# Substitutions in a nanobody designed against a WbqC family protein

The target was a WbqC family protein: MRVVILQPMYLPWIGYFGLIDIADVFVFYDDVQFVGSSWQQRNRIKISNGNWIWLTVPVMKKFGQKINEVKINNNKNWAKKHWKSIFYAYTRAPYFKDYSDVFEKFYKRRWEYIVDLNVTIIKEICKLLGLDSTKFIFSSQLNVEGKKTDRLINILNKIGADEYISGPGAKAYIEPEKFKKAGIKLYWFEFNHPVYPQLYGEFIPYLSIIDLLFNMGDRSLEVIREGEKNALKRDPRT

The starting nanobody, numbered sequentially along its chain, was: DVQLQESGGGLVQAGGSLRLSCAASGSLVKMFVAGWWRQAPGKEREFVARIFKSGTIHLADSVKGRFTISIDSAENTLALQMNRLKPEDTAVYYCFALDDDVYWGQGTQVTVSS

Predicted starting complex, target first:
């Protein structure tokens, strides 16, 4: 059983959905420390001048708070601004009309916690992509102790996993020998970012998933799966 | 909360067969995945077999061709048929199920004598 453990992110990039597609179980890592000015609260969209901008969800700042404790700062008019930016950026995309009502609803609803915003959007995007075979669980509901690699192993043991898939950015702190001792195969996800028709000139990789959805529509999953080809690299130490 | 209870363990000679059963208080066919793990004394817990809601079956290499997993939806039981048993199959066998939460049984002892 293949497992991914990853923080819920705002409008994640297409490789995030590649990870969801290849996992049997996807664990939202919602009870670890929130990292401000990260993918947990912001993502990038392409705009009419051929550049990109951040869409950043403002949060109530508290030192050391967990992701599932983070409140959105609704004293700022972020939802209207984000939707306006998305509308201007993508109204000319071939499939914007097909998805715009779904996304507009997210920005007309009030959100108190950032985890609820992020997870609701991620799950709706999975429906739009046709990703329906992956089970979602929250780490906060597992009552698992530990830190770093030890906590990952304890989660994986509790849910009966034998394969773990990690993004390559975690190589600095993951301890592969602990996975071997637990009888868990470790894989690195080296997503091969595909090129697809995109507005506004030269292709920009690593944008929000909505860039793909609005440009490719019902072919978006095909594009993601192209990036998944040969992406799993087994760590030789497991 | 779903509760899982294993039965059918015991002592058997090498080359023999046993059938383990796991009774569940909640619907097994609605679980995302259900399966069997085992633990021998002094060893780490080891995957044996699982069945996904989709009907996909995974078997550990050490039990392929010898063990079969199934769900009886009418009895709401998970079964593990174990044939051509070997001394290295000696372990406590645990039933497991996962959906929105994770459920483990208490285990049943299987002992294979040479």
């Amino acid at each position: 059983m293949r497992v991914v453990i990853l923080q819920p992110m705002y409008l994640p990039w297409i490789g995030y959905f590649g990870l969801i597609d290849i996992a049997d179980v996807f664990v939202f890592y919602d009870d670890v420390q929130f990292v401000g000015s990260s993918w947990q609260q912001r993502n990038r969209i392409k705009i009419s001048n051929g550049n990109w901008i951040w869409l950043t969800v403002p949060v109530m700042k508290k030192f050391g708070q967990k992701i599932n404790e983070v409140k959105i700062n609704n004293n700022k008019n972020w939802a209207k601004k984000h939707w306006k930016s998305i509308f201007y950026a993508y109204t000319r995309a071939p499939y914007f009309k097909d998805y715009s009502d779904v996304f507009e609803k997210f920005y007309k609803r009030r959100w108190e916690y950032i985890v609820d915003l992020n997870v609701t959007i991620i799950k709706e995007i999975c429906k739009l992509l046709g990703l329906d075979s992956t089970k979602f669980i929250f780490s906060s509901q597992l009552n698992v102790e530990g830190k770093k690699t030890d906590r990952l192993i304890n989660i994986l043991n509790k849910i009966g996993a034998d394969e773990y898939i990690s993004g390559p950015g975690a190589k600095a702190y993951i301890e592969p020998e602990k996975f071997k001792k637990a009888g868990i195969k470790l894989y690195w996800f080296e997503f091969n970012h595909p090129v697809y028709p995109q507005l506004y000139g030269e292709f920009i990789p690593y944008l929000s998933i909505i860039d793909l959805l609005f440009n490719m529509g019902d072919r978006s999953l095909e594009v993601i799966r192209e990036g998944e080809k040969n992406a799993l690299k087994r760590d030789p130490r497991t | 909360d779903v509760q899982l209870q294993e039965s059918g363990g015991g002592l058997v000679q090498a080359g023999g067969s046993l059938r383990l059963s796991c009774a569940a208080s909640g619907s097994l066919v609605k679980m995302f995945v259900a399966g069997w793990w085992r633990q021998a004394p002094g060893k780490e817990r080891e995957f044996v077999a699982r069945i996904f809601k989709s009907g996909t079956i995974h078997l550990a290499d050490s039990v392929k061709g010898r063990f079969t997993i199934s769900i009886d939806s009418a009895e709401n039981t998970l079964a593990l048929q174990m044939n051509r048993l070997k001394p290295e199959d000696t372990a406590v066998y645990y039933c497991f199920a996962l959906d929105d939460d994770v459920y483990w049984g208490q285990g049943t002892q299987v002992t294979v004598s040479s």

All structures and binding outcomes described here were computed, and none was measured.

## 1. R50V + L98A

R50V + L98A caused a large predicted loss against the starting design, which was the first baseline. Binder R50 in CDR2 had rested on target M1 and formed a salt bridge with target D162, while L98 in CDR3 lay against target I159. The mutant could not be placed reliably. Shortening both side chains probably removed too much contact, although their effects could not be separated.

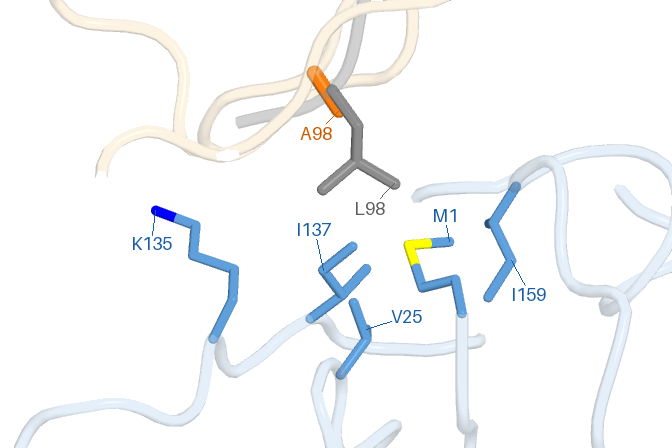
L98A is superimposed on the baseline pose near target I137 and I159, with the old side chain gray, the new one orange and target residues blue. Here and below, any dashes link polar atoms that lie close in one sampled model; the text counts only contacts that most of the models share.

## 2. F52Y + D101V

F52Y + D101V was predicted to be roughly neutral and was not retained. Binder F52 in CDR2 had packed against target M1 and D24. Tyrosine kept the D24 contact and added a hydrogen bond to it, but lost the packing on M1, possibly an even exchange. Binder position 101 only grazed target Q141 with either side chain.

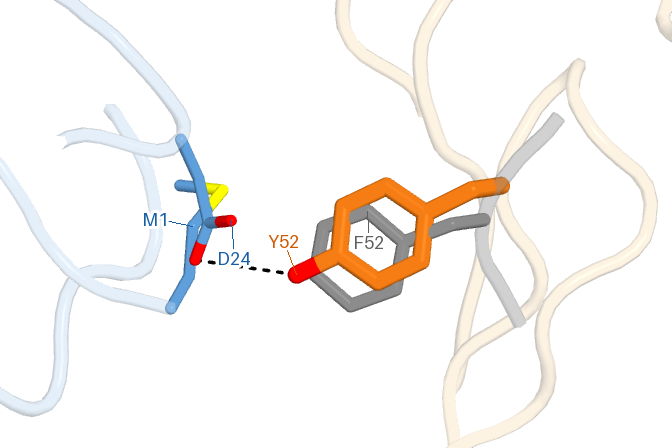
F52Y is shown beside target M1 and D24.

## 3. L98R + D99Q

Predicted affinity fell sharply with L98R + D99Q. In the baseline CDR3, L98 contacted target I159 and D99 paired with target K135. No dependable pose emerged for the mutant. Arginine plausibly suited the hydrophobic patch poorly, and neutral glutamine could not preserve the salt bridge.

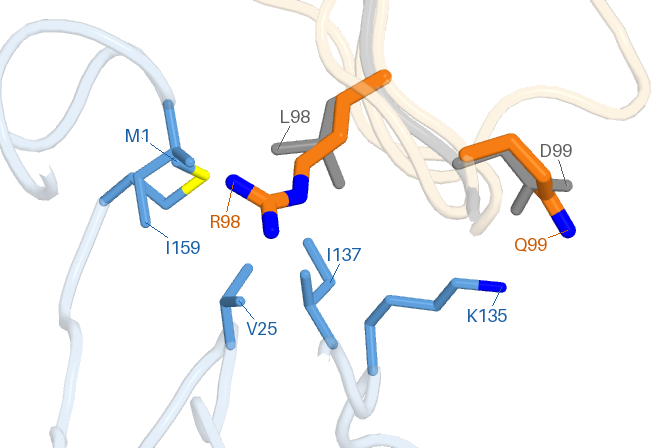
L98R + D99Q is overlaid on the baseline pose near target K135, I137 and I159.

## 4. R50P + D100N

R50P + D100N greatly underperformed the baseline in silico. The substitutions removed the binder's side of the salt bridges from R50 to target D162 and from D100 to target K135, and the binding mode became uncertain. Proline, which lacks a backbone hydrogen-bond donor, may also have distorted the start of CDR2.

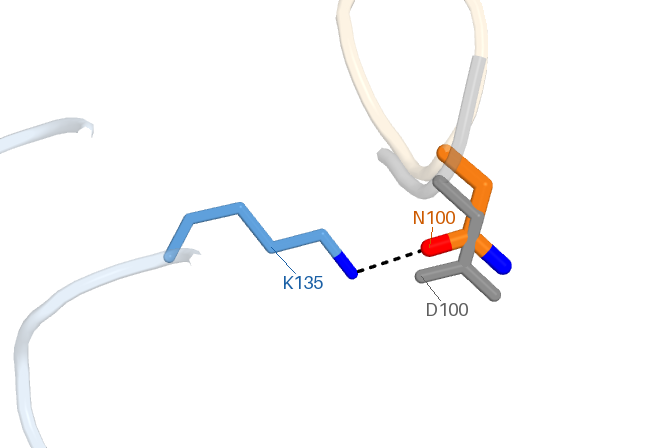
D100N is shown with target K135.

## 5. V33P + F52H

V33P + F52H was predicted to be strongly deleterious. Binder V33 in CDR1 had only brushed target M1, whereas F52 had covered target M1 and D24. Without a reliable mutant pose, the cause remained open: proline may have strained the backbone, or the smaller, more polar histidine ring may have packed less well.

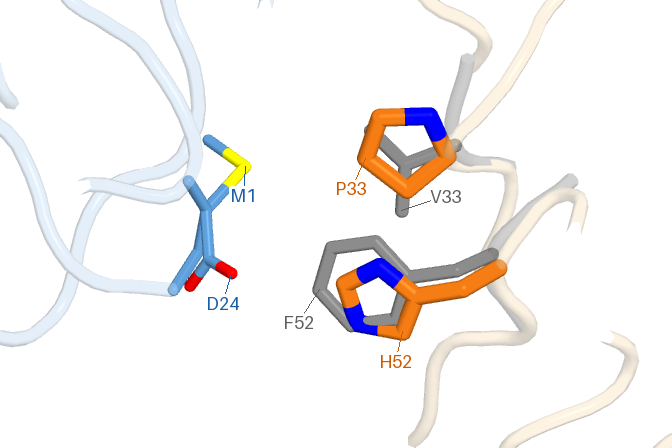
V33P + F52H is laid over the baseline pose beside target M1 and D24.

## 6. F32Y + D99N

Predicted affinity fell with F32Y + D99N. Like F32, the new CDR1 tyrosine sat against target D24, V25 and K135, and it added hydrogen bonds to the backbone of target D24 and S133. Binder N99 offered target K135 a hydrogen bond in place of a salt bridge. The lost charge pairing, or the cost of burying a hydroxyl, may have outweighed the new bonds.

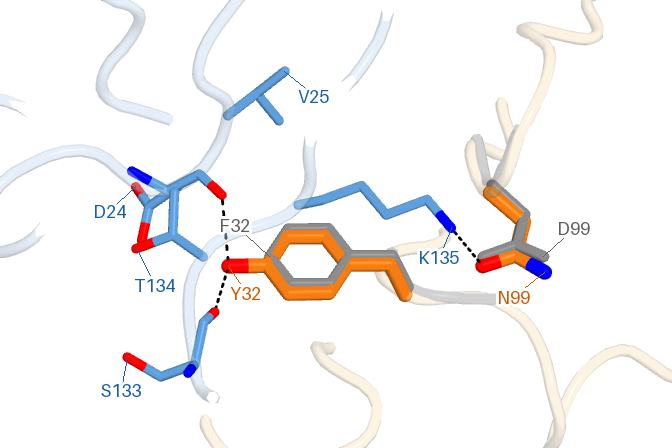
F32Y + D99N is shown among target D24, V25, S133 and K135.

## 7. F32V + V33H

A large predicted loss followed F32V + V33H. The ring of binder F32 had spanned target D24, V25 and K135, while V33 scarcely reached target M1. The mutant had no well-defined placement. Valine was probably too short to replace the ring, and histidine may have crowded its surroundings.

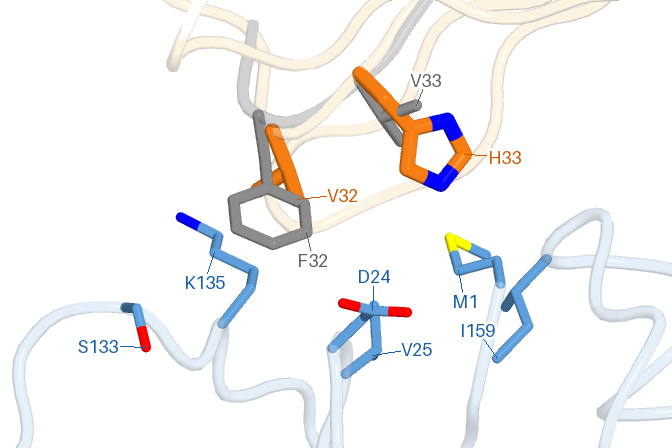
F32V + V33H is superimposed on the baseline pose near target M1, D24, V25 and K135.

## 8. F52Y + T56R

Predicted affinity rose with F52Y + T56R, and this mutant became the baseline. Binder Y52 again traded packing on target M1 for a hydrogen bond to target D24. In CDR2, T56 had made no lasting contact, but the longer, positively charged arginine formed a salt bridge with the same aspartate. Since F52Y had been about neutral alongside D101V, this bridge was the likelier source of the gain.

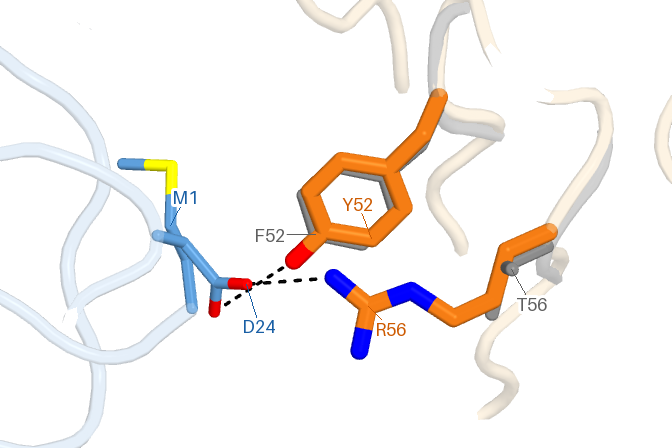
F52Y + T56R is shown with target M1 and D24.

## 9. R50Y + H58Q

R50Y + H58Q outperformed the baseline in silico, and both substitutions were carried forward. Binder Y50 gave up the salt bridge to target D162, but stayed against target M1 and hydrogen-bonded to the backbone of target G160. Where binder H58 had hardly met D162, glutamine formed hydrogen bonds with it and with the M1 backbone.

Arginine at position 50 was therefore replaceable in this setting. Unlike valine or proline, tyrosine probably supplied enough bulk to cover M1, while Q58 gave D162 another polar partner.

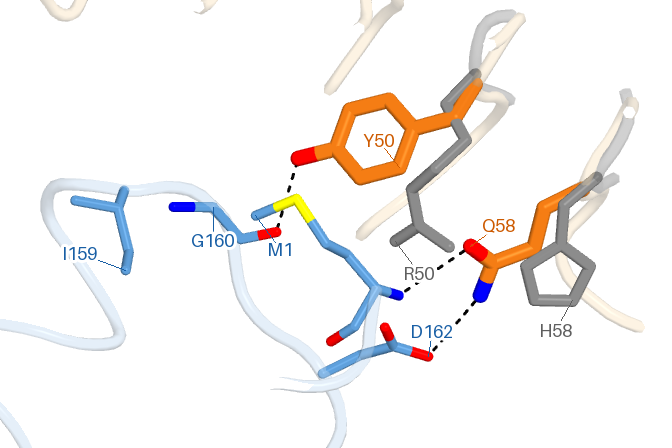
R50Y + H58Q is shown beside target M1, G160 and D162.

## 10. R56Q + L98I

R56Q + L98I produced a steep fall in predicted affinity. The nanobody adopted a different pose, in which position 56 exchanged its salt bridge with target D24 for a hydrogen bond to target K158, and position 98 moved from target I159 to Q141. Losing the charge may have released an anchor, and β-branched isoleucine may have fitted the leucine site poorly.

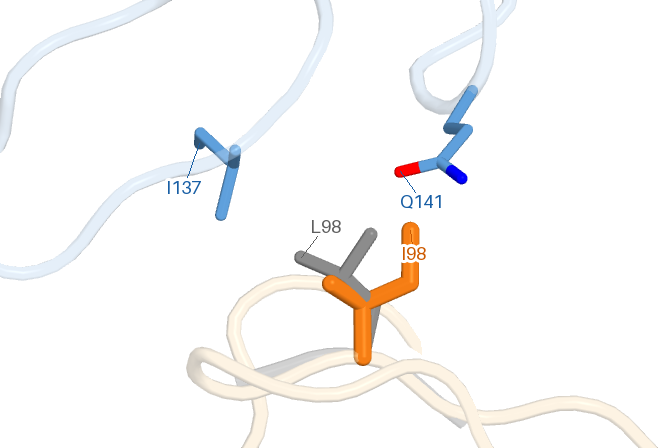
L98I is shown near target I137 and Q141, with the baseline binder laid onto the mutant's pose.

## 11. S54T + F96L

S54T + F96L gave a predicted gain and became the baseline. Binder position 54 had no stable target contact before or after. In CDR3, F96 had packed against target I159 and G160, whereas leucine only skimmed these residues and target K158. The contacts did not explain the improvement.

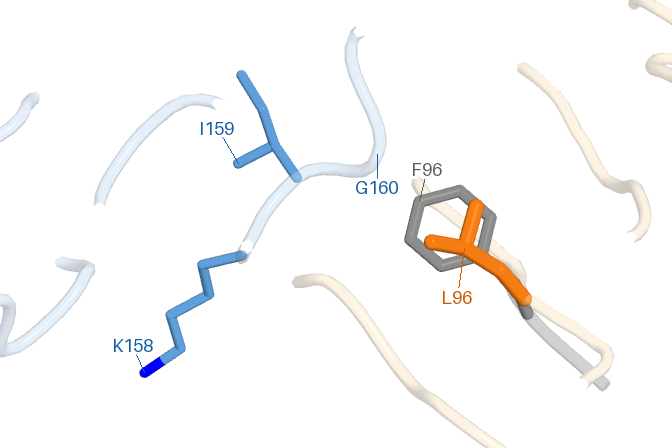
F96L is shown with target K158, I159 and G160.

## 12. F32L + Q58N

F32L + Q58N underperformed the baseline by a wide margin in silico. Binder F32 had lain across target D24, V25 and K135, and Q58 had linked target D162 with the M1 backbone. The mutant's orientation was unresolved. Leucine lacks the flat aromatic face and asparagine is a methylene shorter than glutamine, so either might have failed to span its site.

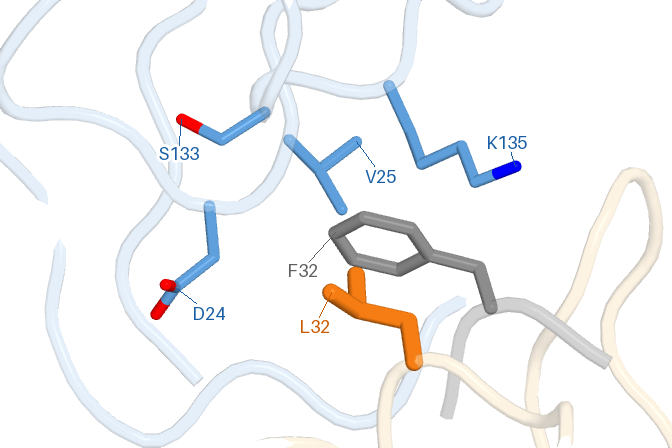
F32L is shown among target D24, V25, S133 and K135.

## 13. Y52H + D99Y

For Y52H + D99Y, the predicted effect was strongly deleterious. In this baseline, binder Y52 touched both target M1 and D24 and hydrogen-bonded to the M1 backbone, while D99 paired with target K135. No convincing complex was obtained for the mutant. Histidine probably lacked tyrosine's reach, and Y99 removed a complementary charge, consistent with the earlier losses involving H52 or an uncharged residue 99.

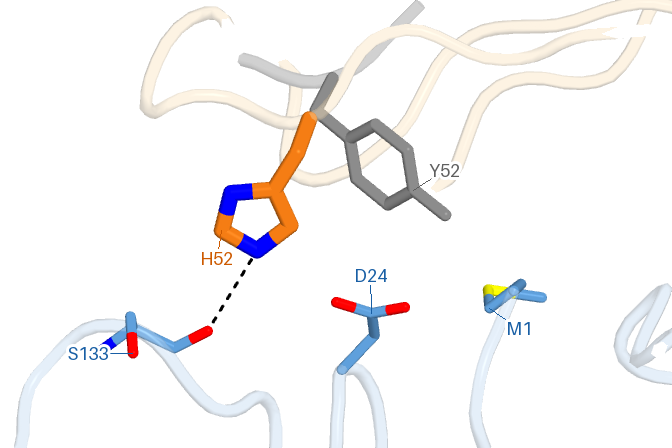
Y52H is shown beside target M1, D24 and S133.

## 14. F32Y + L96F

F32Y + L96F brought a large predicted loss, leaving the baseline unchanged. Binder Y32 again bonded to the backbone of target D24 and S133, but this time lost the packing on target V25. F96 regained its contacts with target I159 and G160, while binder Y52 lost its hydrogen bond to the target M1 backbone. The added hydroxyl may have shifted the interface, although reversing part of mutant 11 could also have contributed.

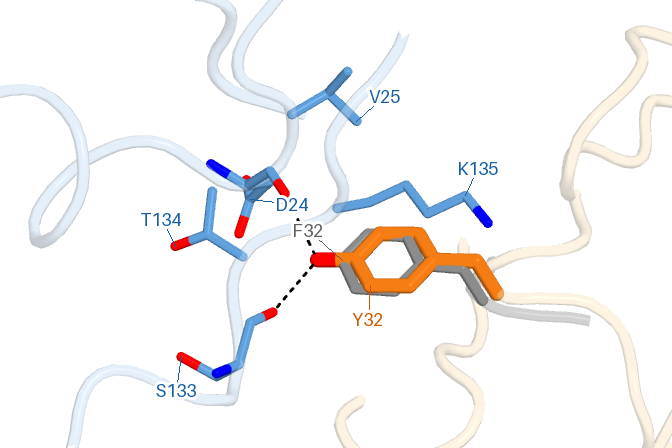
F32Y is shown with target D24, V25, S133 and K135.

## The best design and what the predictions favored

Mutant 11 was the best design, with a large predicted gain over the start. It carried R50Y + F52Y + S54T + T56R + H58Q + F96L, and its interface was modelled with confidence.

Its sequence was: DVQLQESGGGLVQAGGSLRLSCAASGSLVKMFVAGWWRQAPGKEREFVAYIYKTGRIQLADSVKGRFTISIDSAENTLALQMNRLKPEDTAVYYCLALDDDVYWGQGTQVTVSS

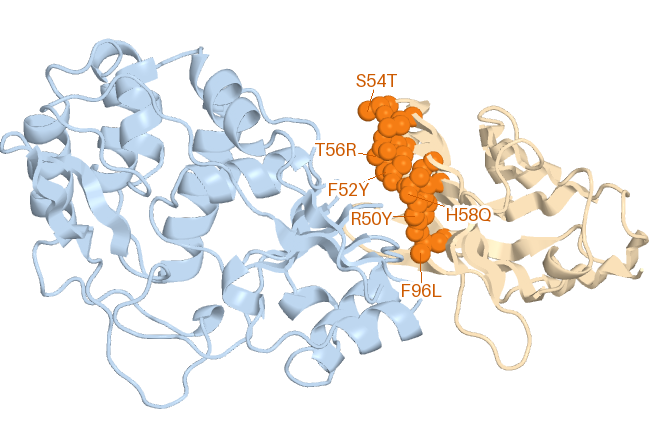
The final complex shows the target in pale blue and the binder in pale orange, with side chains that differ from the start as orange spheres.

The predictions favored aromatic side chains around target M1, D24 and V25, supplied by binder F32, Y50 and Y52. They also favored complementary charges, with R56 facing target D24 and with D99 and D100 facing target K135, and a glutamine at 58 that reached both target D162 and the M1 backbone. Aliphatic L98 and V102 covered the surface around target I137, K158 and I159. Framework residues W37, E44, F47 and W104 completed the interface but were never varied. T54 and L96 were favored together, for no evident structural reason.

The predictions disfavored replacing F32 or L98, neutralizing positions 56, 99 or 100, and shortening Q58. They also went against histidine at 52, valine or proline at 50, and proline or histidine at 33. Because substitutions were always made in pairs, these preferences for individual positions remained inferences.